Side-chain swaps in a nanobody against a Chryseobacterium TlpA family protein

The starting design was a 120-residue nanobody (VHH), modelled against a TlpA disulfide reductase family protein from an unclassified Chryseobacterium. All structures and binding effects here came from computation, and none was measured.

Target sequence: MKLSEIIKKNKYTMLDFWASWCMPCRAEFPNQRKAYEQYHQKGFEIYAVSLDDTMKSWLKALEKENTPWYNLVDVKGMKGNSTNSYGVNSIPATFLITQNGTIIASGDELRGNGLRKILKNLFK

Starting nanobody sequence: QVQLQESGGGLVQPGGSLRLSCAASGSGGILPIMGWYRQDPGKGRELVALIDSTGITEYAGSVKGRFTISRDNAKNTVYLEMSSLKPEDTAVYYCNAVERIGPSLYQPFWGQGTQVTVSS

Structure prediction before any mutation:
Amino acid sequence: MKLSEIIKKNKYTMLDFWASWCMPCRAEFPNQRKAYEQYHQKGFEIYAVSLDDTMKSWLKALEKENTPWYNLVDVKGMKGNSTNSYGVNSIPATFLITQNGTIIASGDELRGNGLRKILKNLFK
Amino acid sequence: QVQLQESGGGLVQPGGSLRLSCAASGSGGILPIMGWYRQDPGKGRELVALIDSTGITEYAGSVKGRFTISRDNAKNTVYLEMSSLKPEDTAVYYCNAVERIGPSLYQPFWGQGTQVTVSS
């Protein structure tokens, strides 16, 4: 399912650019899982795009992380249309997007407890 | 759009054999990756085997030498030949495939699962 369809189906969507080799990306997954568990039924979704250069590396990382949200791979990695459209030059890169397509938070704002704090305000 | 249908699960004695099949429908072409995952009740999902469109395979250490993955690209079908089955192989086995949804963007799909039970 394409990102635009997911954005329209949810109140808030987090676009997450990561890769199996990105330890800081994977280190955020516990925080993202807590937010997902708490807010998914209220209209929060995560759309994770891996920049792995092989599908097998991506699939192995998914098995180990067991993430419950949308997971895709862009086989062109940093040169793909996904990263170019969002101006991504390095990962981790995250964007919190409203149903209308507006980016309302990004990057460090969404790390650690930041994502859940923002979602708590948005779903108040 | 890709729909996956597993078959071939069942009850078998330790040391026995089973062959799982999974047919993919709704794809416009050869799927770049197909494979099998399994899940025990109360445990996480485990990758069992993967096979790419050229036939290159990868196996979990726990099944290497006992299980063989193969595929028929003309039918978009993946098979898992399971031999020397052990009680710890008991699980729901999920078919997996990856399909292109954009110029370079790919998404994984899973089937509904088929139960394999190894018990005397």
């Amino acid at each position: 399912m394409k990102l635009s369809e997911i954005i329209k189906k949810n109140k808030y969507t987090m676009l997450d650019f990561w890769a199996s080799w990105c330890m800081p990306c994977r280190a955020e997954f516990p925080n993202q899982r807590k937010a997902y568990e708490q807010y998914h039924q209220k209209g929060f979704e995560i759309y994770a795009v891996s920049l792995d250069d092989t599908m097998k590396s991506w699939l192995k990382a998914l098995e180990k992380e067991n993430t419950p949200w949308y997971n895709l791979v862009d086989v062109k990695g940093m040169k793909g249309n996904s990263t170019n459209s969002y101006g991504v030059n390095s990962i981790p890169a995250t964007f919190l997007i409203t149903q209308n397509g507006t980016i309302i938070a990004s990057g460090d704002e969404l790390r650690g407890n930041g994502l859940r704090k923002i979602l708590k305000n948005l779903f108040k | 759009q890709v729909q996956l249908q597993e078959s071939g699960g069942g009850l078998v004695q330790p040391g026995g054999s089973l062959r799982l099949s999974c047919a993919a429908s709704g794809s416009g072409g050869i799927l770049p990756i197909m494979g099998w995952y399994r899940q025990d009740p109360g445990k996480g999902r485990e990758l069992v085997a993967l096979i790419d469109s050229t036939g290159i395979t990868e196996y979990a250490g726990s099944v290497k030498g006992r299980f063989t993955i193969s595929r028929d690209n003309a039918k978009n079908t993946v098979y898992l030949e399971m031999s020397s089955l052990k009680p710890e192989d008991t699980a729901v086995y999920y078919c997996n495939a990856v399909e292109r949804i954009g110029p370079s963007l790919y998404q994984p799909f899973w089937g509904q699962g088929t139960q394999v039970t190894v018990s005397s």

Numbering runs sequentially along each chain and follows no antibody scheme. The nanobody's CDR3 lay along the target strand containing L72, V73 and D74, with backbone hydrogen bonds from binder Y106 to target V73 and from binder S104 to target V75. A neighbouring target helix presented M55, W58 and L59 to binder P32, I33, L50, V98 and P108. On that same helix, target K60 formed a salt bridge with binder E58, and target E63 rested against framework residues Y37 and L47. Each swap below was made in the nanobody, on the best design so far.

The I33E swap in CDR1 was predicted to lower binding sharply. Isoleucine had packed against target M55, K56 and L59, whereas glutamate only grazed M55. Binder P32 and L50 also lost their contacts with the helix, and the salt bridge from binder E58 to target K60 broke. A carboxylate is costly to bury, which probably made it a poor partner for this largely hydrophobic patch.

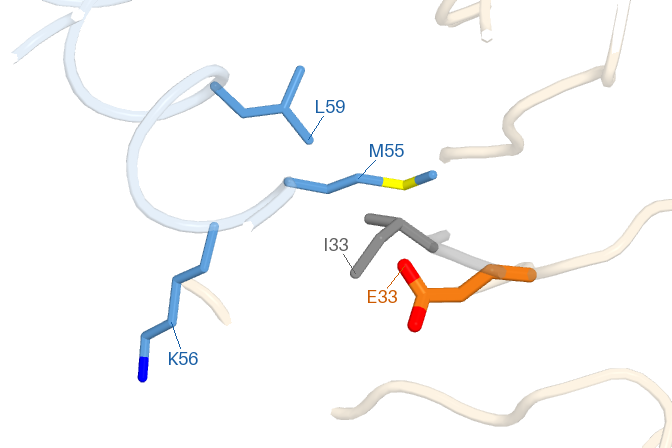
I33E beside target M55, K56 and L59, with the old side chain in gray, the new one in orange and target residues in blue. Only one of the repeated predictions is pictured each time, with dashes for its possible hydrogen bonds; some don't hold up in repeat predictions, and the text doesn't count them.

Checked in silico, Y106F in CDR3 looked like a wash. Phenylalanine packed against target M55 and V75 as tyrosine had, and the backbone hydrogen bond to V73 remained. The tyrosine hydroxyl therefore seemed to contribute little.

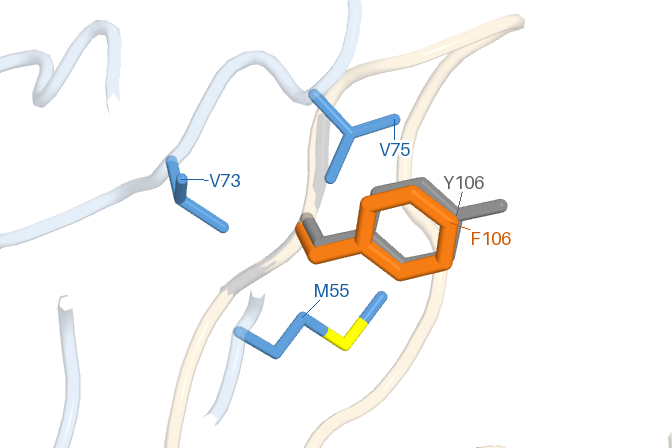
Y106F with target M55, V73 and V75.

Swapped into the starting design, S104T in CDR3 left predicted binding about the same. Threonine retained serine's hydroxyl and its contacts: a hydrogen bond to target D74, a backbone bond with V75 and packing against K76. The extra methyl group was accommodated without evident benefit.

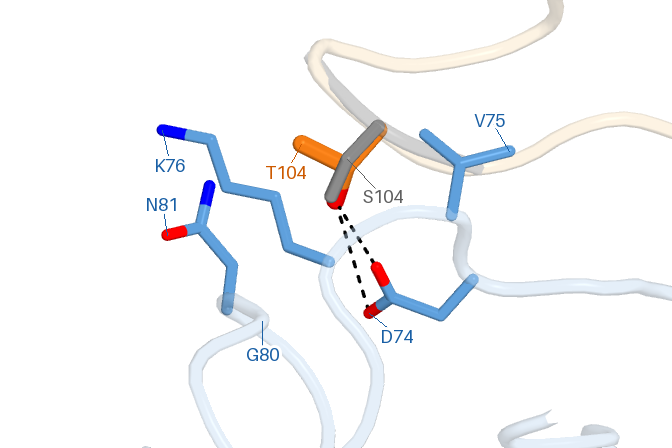
S104T with target D74, V75 and K76.

Here I33L kept modelled binding steady. Leucine touched target M55 but no longer K56 or L59, and binder P32 and L50 lost their helix contacts too. Glutamate had shed these same contacts, so its penalty more likely came from its charge or the broken salt bridge than from the missing packing.

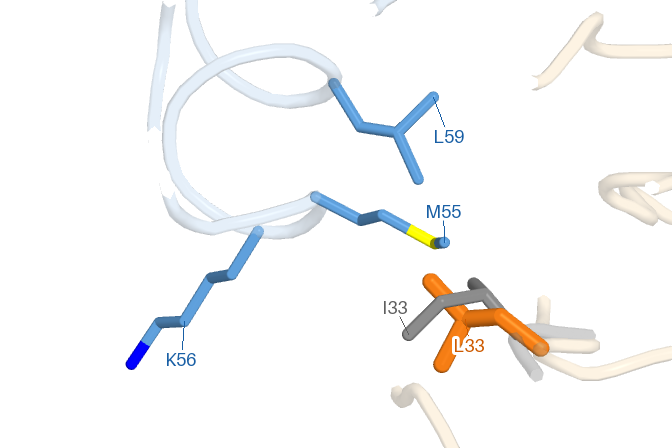
I33L with target M55, K56 and L59.

On computation, Y106K looked like a severe downgrade. The variant could not be placed on the target with any confidence, so its contacts were unknown. Replacing the ring that had covered target M55 and V75 with a flexible, charged chain plausibly removed an important hydrophobic anchor.

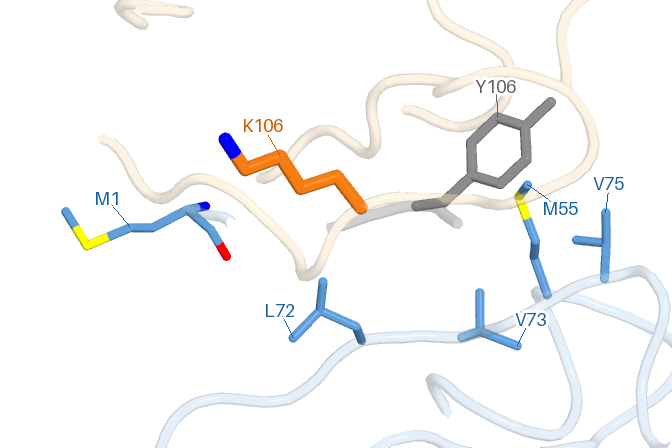
Y106K, laid onto the earlier design's pose, with target M55, V73 and V75.

Introduced into CDR3, Q107M was predicted to boost binding. Glutamine had packed against target L72 and hydrogen-bonded to the backbone of M1. Methionine gave up that bond, kept L72 and reached Y70, suggesting that nonpolar packing on this strand was worth more than the polar contact. The Q107M variant became the best design so far.

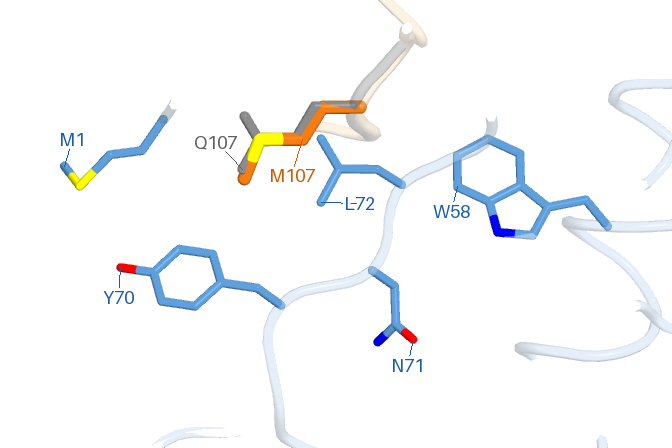
Q107M with target M1, Y70 and L72.

Here Y106F, now alongside M107, again held predicted binding level. The ring still lay against target M55 and V75, and the backbone still paired with V73. The hydroxyl appeared dispensable in this setting as well, and the design kept its tyrosine.

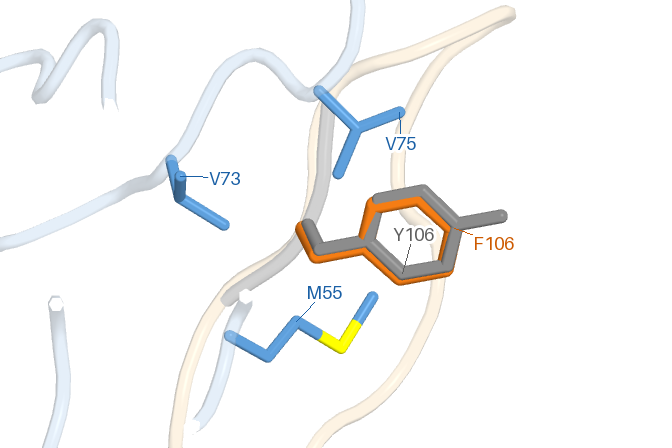
Y106F in the M107 background, with target M55, V73 and V75.

In silico, I101N in CDR3 came out about even. Isoleucine had touched only target L72. Asparagine kept that contact, packed against M1 and hydrogen-bonded to its backbone. The new bond may simply have offset the loss of hydrophobic surface, and the swap was not carried forward.

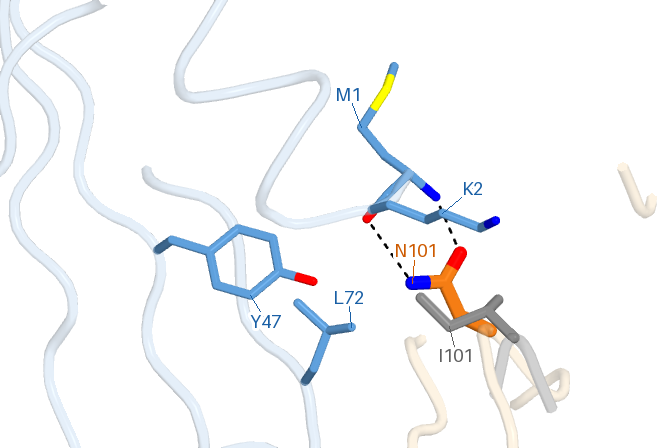
I101N with target M1 and L72.

Placed in the best design so far, Y106L impaired predicted binding. Leucine still reached target M55 and V75, kept the backbone bond to V73 and also packed against that residue. Elsewhere, binder E58 gained a salt bridge to target K56, while binder I33 lost K56 and binder V98 lost M55. A branched chain probably covered this site less well than a broad, flat ring.

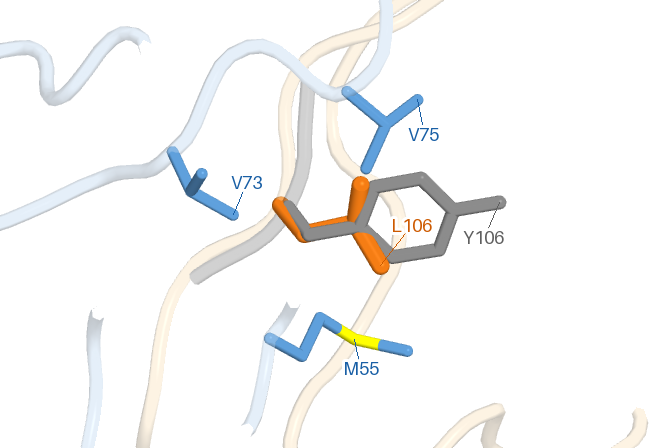
Y106L with target M55, V73 and V75.

The Y106E swap was computed to lower binding drastically. As with lysine, the model found no reliable binding arrangement. With both charges faring so badly, the likely problem was putting any charge where a ring had met target M55 and V75.

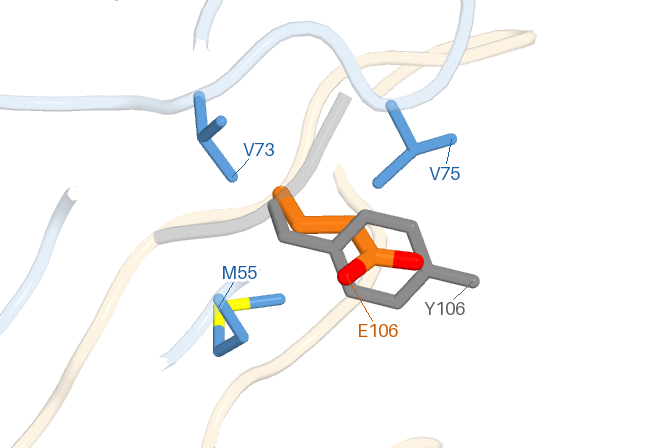
Y106E with target M55, V73 and V75.

Checked by modelling, L105R in CDR3 looked like a major downgrade. Arginine kept leucine's packing against target L72 and D74, and added a salt bridge to D74 and a hydrogen bond to S82. Binder Y106 gained packing against target V73, but binder I33, L50 and E58 lost contacts with target K56, L59 and K60, respectively. Fitting the long side chain may have shifted the nanobody on the helix, at a cost the new polar bonds did not repay.

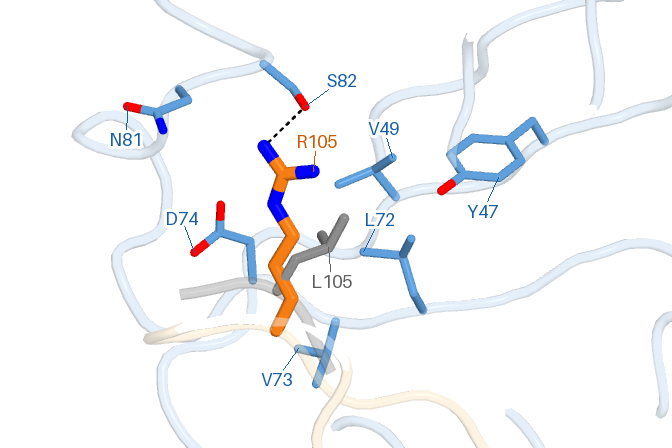
L105R with target L72, D74 and S82.

Swapped into the best design so far, L105M weakened predicted binding. Methionine retained target L72 and D74 and extended to V49. Binder Y106 again gained target V73, while binder I33 lost target K56 and binder E58 lost K60. Hydrophobicity alone was apparently not enough here, and leucine's compact, branched shape seemed to matter.

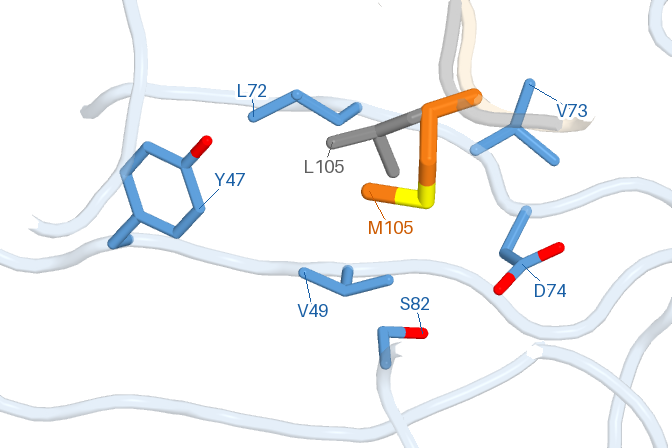
L105M with target V49, L72 and D74.

Here Y106H reduced modelled binding. Histidine preserved the packing against target M55 and V75 and the backbone bond to V73, while target K56 traded its contact with binder I33 for a salt bridge with binder E58. The contacts alone did not explain the drop, though a smaller, more polar ring would be expected to suit methionine and valine less well.

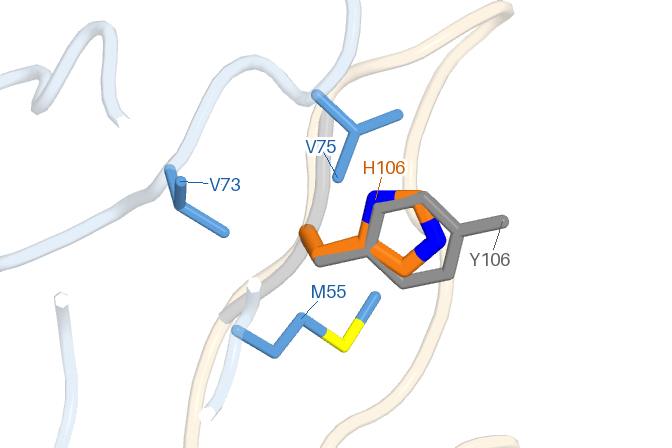
Y106H with target M55, V73 and V75.

In the calculations, L105Y looked like a steep step down. Tyrosine kept target L72 and D74 and added a hydrogen bond to the backbone of S82. Binder Y106 picked up target V73, but binder I101 came off target L72 and binder I33 off K56. The ring was probably too bulky to fit without disturbing its neighbours.

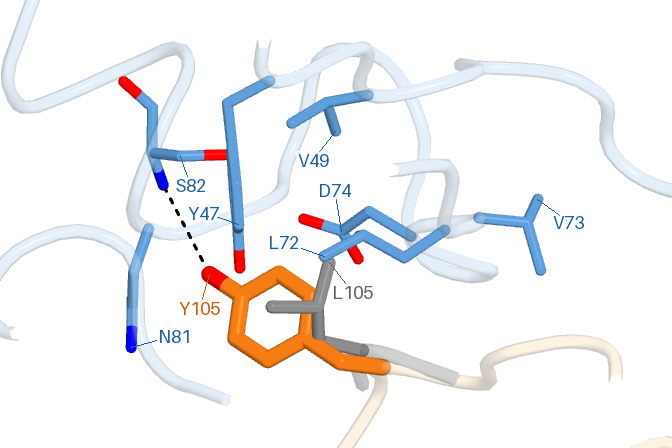
L105Y with target L72, D74 and S82.

Added to the M107 design, S104T made no real difference to predicted binding. The hydrogen bonds to target D74 and V75 and the contact with K76 all persisted. Threonine also packed against V75, and binder I101 touched target M1, but these additions brought no clear gain, so serine stayed.

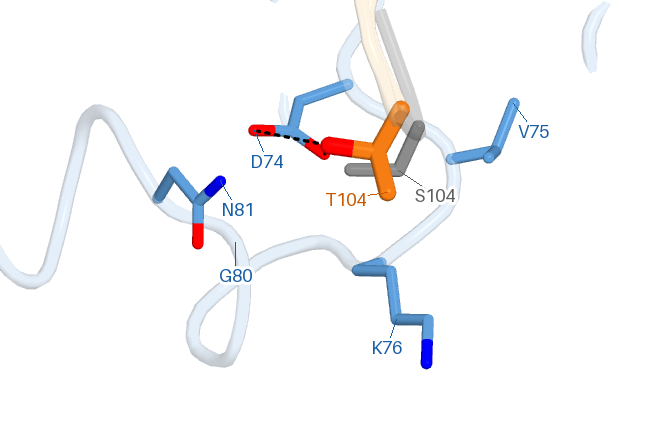
S104T in the M107 background, with target D74, V75 and K76.

Here P108A in CDR3 raised predicted binding. Alanine kept proline's contact with target W58 and formed a new backbone hydrogen bond with N71. Proline has no backbone NH to donate, so replacing it plausibly let CDR3 pair further along the target strand. The framework also gained hydrogen bonds, from binder Y37 to the backbone of target L59 and from binder R45 to target N66. Binder E58 moved from target K60 to K56, while binder P32 lost target M55 and binder I33 lost K56. The best design so far now carried Q107M+P108A.

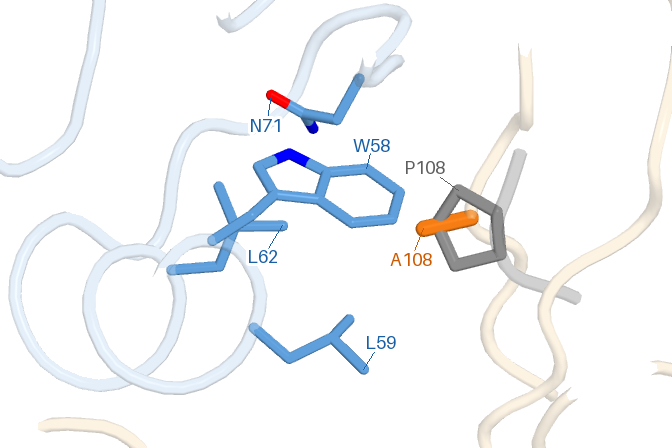
P108A with target W58 and N71.

Checked in silico on that design, M107I looked neutral. Methionine had been touching target M1, Y70 and L72, while isoleucine reached only L72. Binder Y37 and L50 also lost their contacts with target L59, and binder E58 its packing against K56. The contacts did not explain the steady outcome, but it suggested that a hydrophobic group on L72 mattered more than reaching Y70. Methionine was retained.

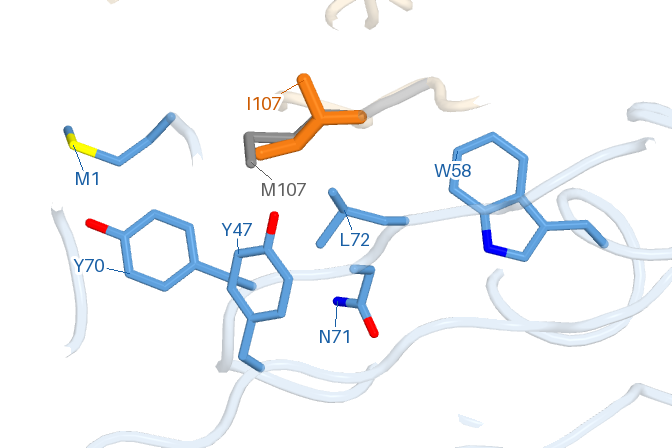
M107I with target M1, Y70 and L72.

Swapped into the best design so far, L105F was predicted to impair binding severely. Phenylalanine kept target D74 and touched V49 and S82, but lost leucine's contact with L72. Since it fared as badly as tyrosine without having a hydroxyl, the bulk of the ring was the likelier cause for both.

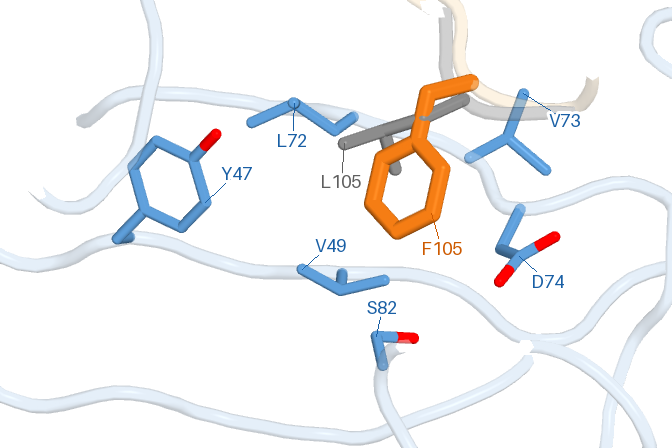
L105F with target V49, L72, D74 and S82.

The best design overall was Q107M+P108A. Its predicted binding was far better than that of the starting design, although the interface was modelled with only moderate confidence.

Final nanobody sequence: QVQLQESGGGLVQPGGSLRLSCAASGSGGILPIMGWYRQDPGKGRELVALIDSTGITEYAGSVKGRFTISRDNAKNTVYLEMSSLKPEDTAVYYCNAVERIGPSLYMAFWGQGTQVTVSS

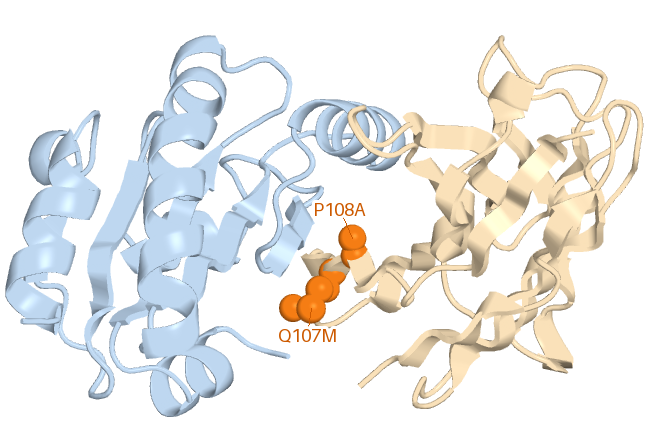
The whole final complex, with the target in pale blue, the nanobody in pale orange and the side chains at Q107M and P108A as orange spheres.

Taken together, the predictions favored a binder whose CDR3 paired backbone to backbone with target N71, V73 and V75 and covered the nearby hydrophobic surface. Binder position 106 did best with tyrosine or phenylalanine against target M55 and V75. Position 105 did best with leucine against target L72 and D74. Position 107 favored a hydrophobic side chain on target L72, with methionine and isoleucine comparable, and position 108 favored alanine, with its free backbone NH, beside target W58 and N71. There was more latitude elsewhere in the binder: serine or threonine at 104 to hydrogen-bond with target D74, isoleucine or asparagine at 101, and isoleucine or leucine at 33 against target M55.

The predictions argued against a charge at binder position 106, glutamate at 33 and proline at 108. They also disfavored a smaller or more polar substitute for the ring at 106, and side chains longer or bulkier than leucine at 105, even those that added a salt bridge or hydrogen bond.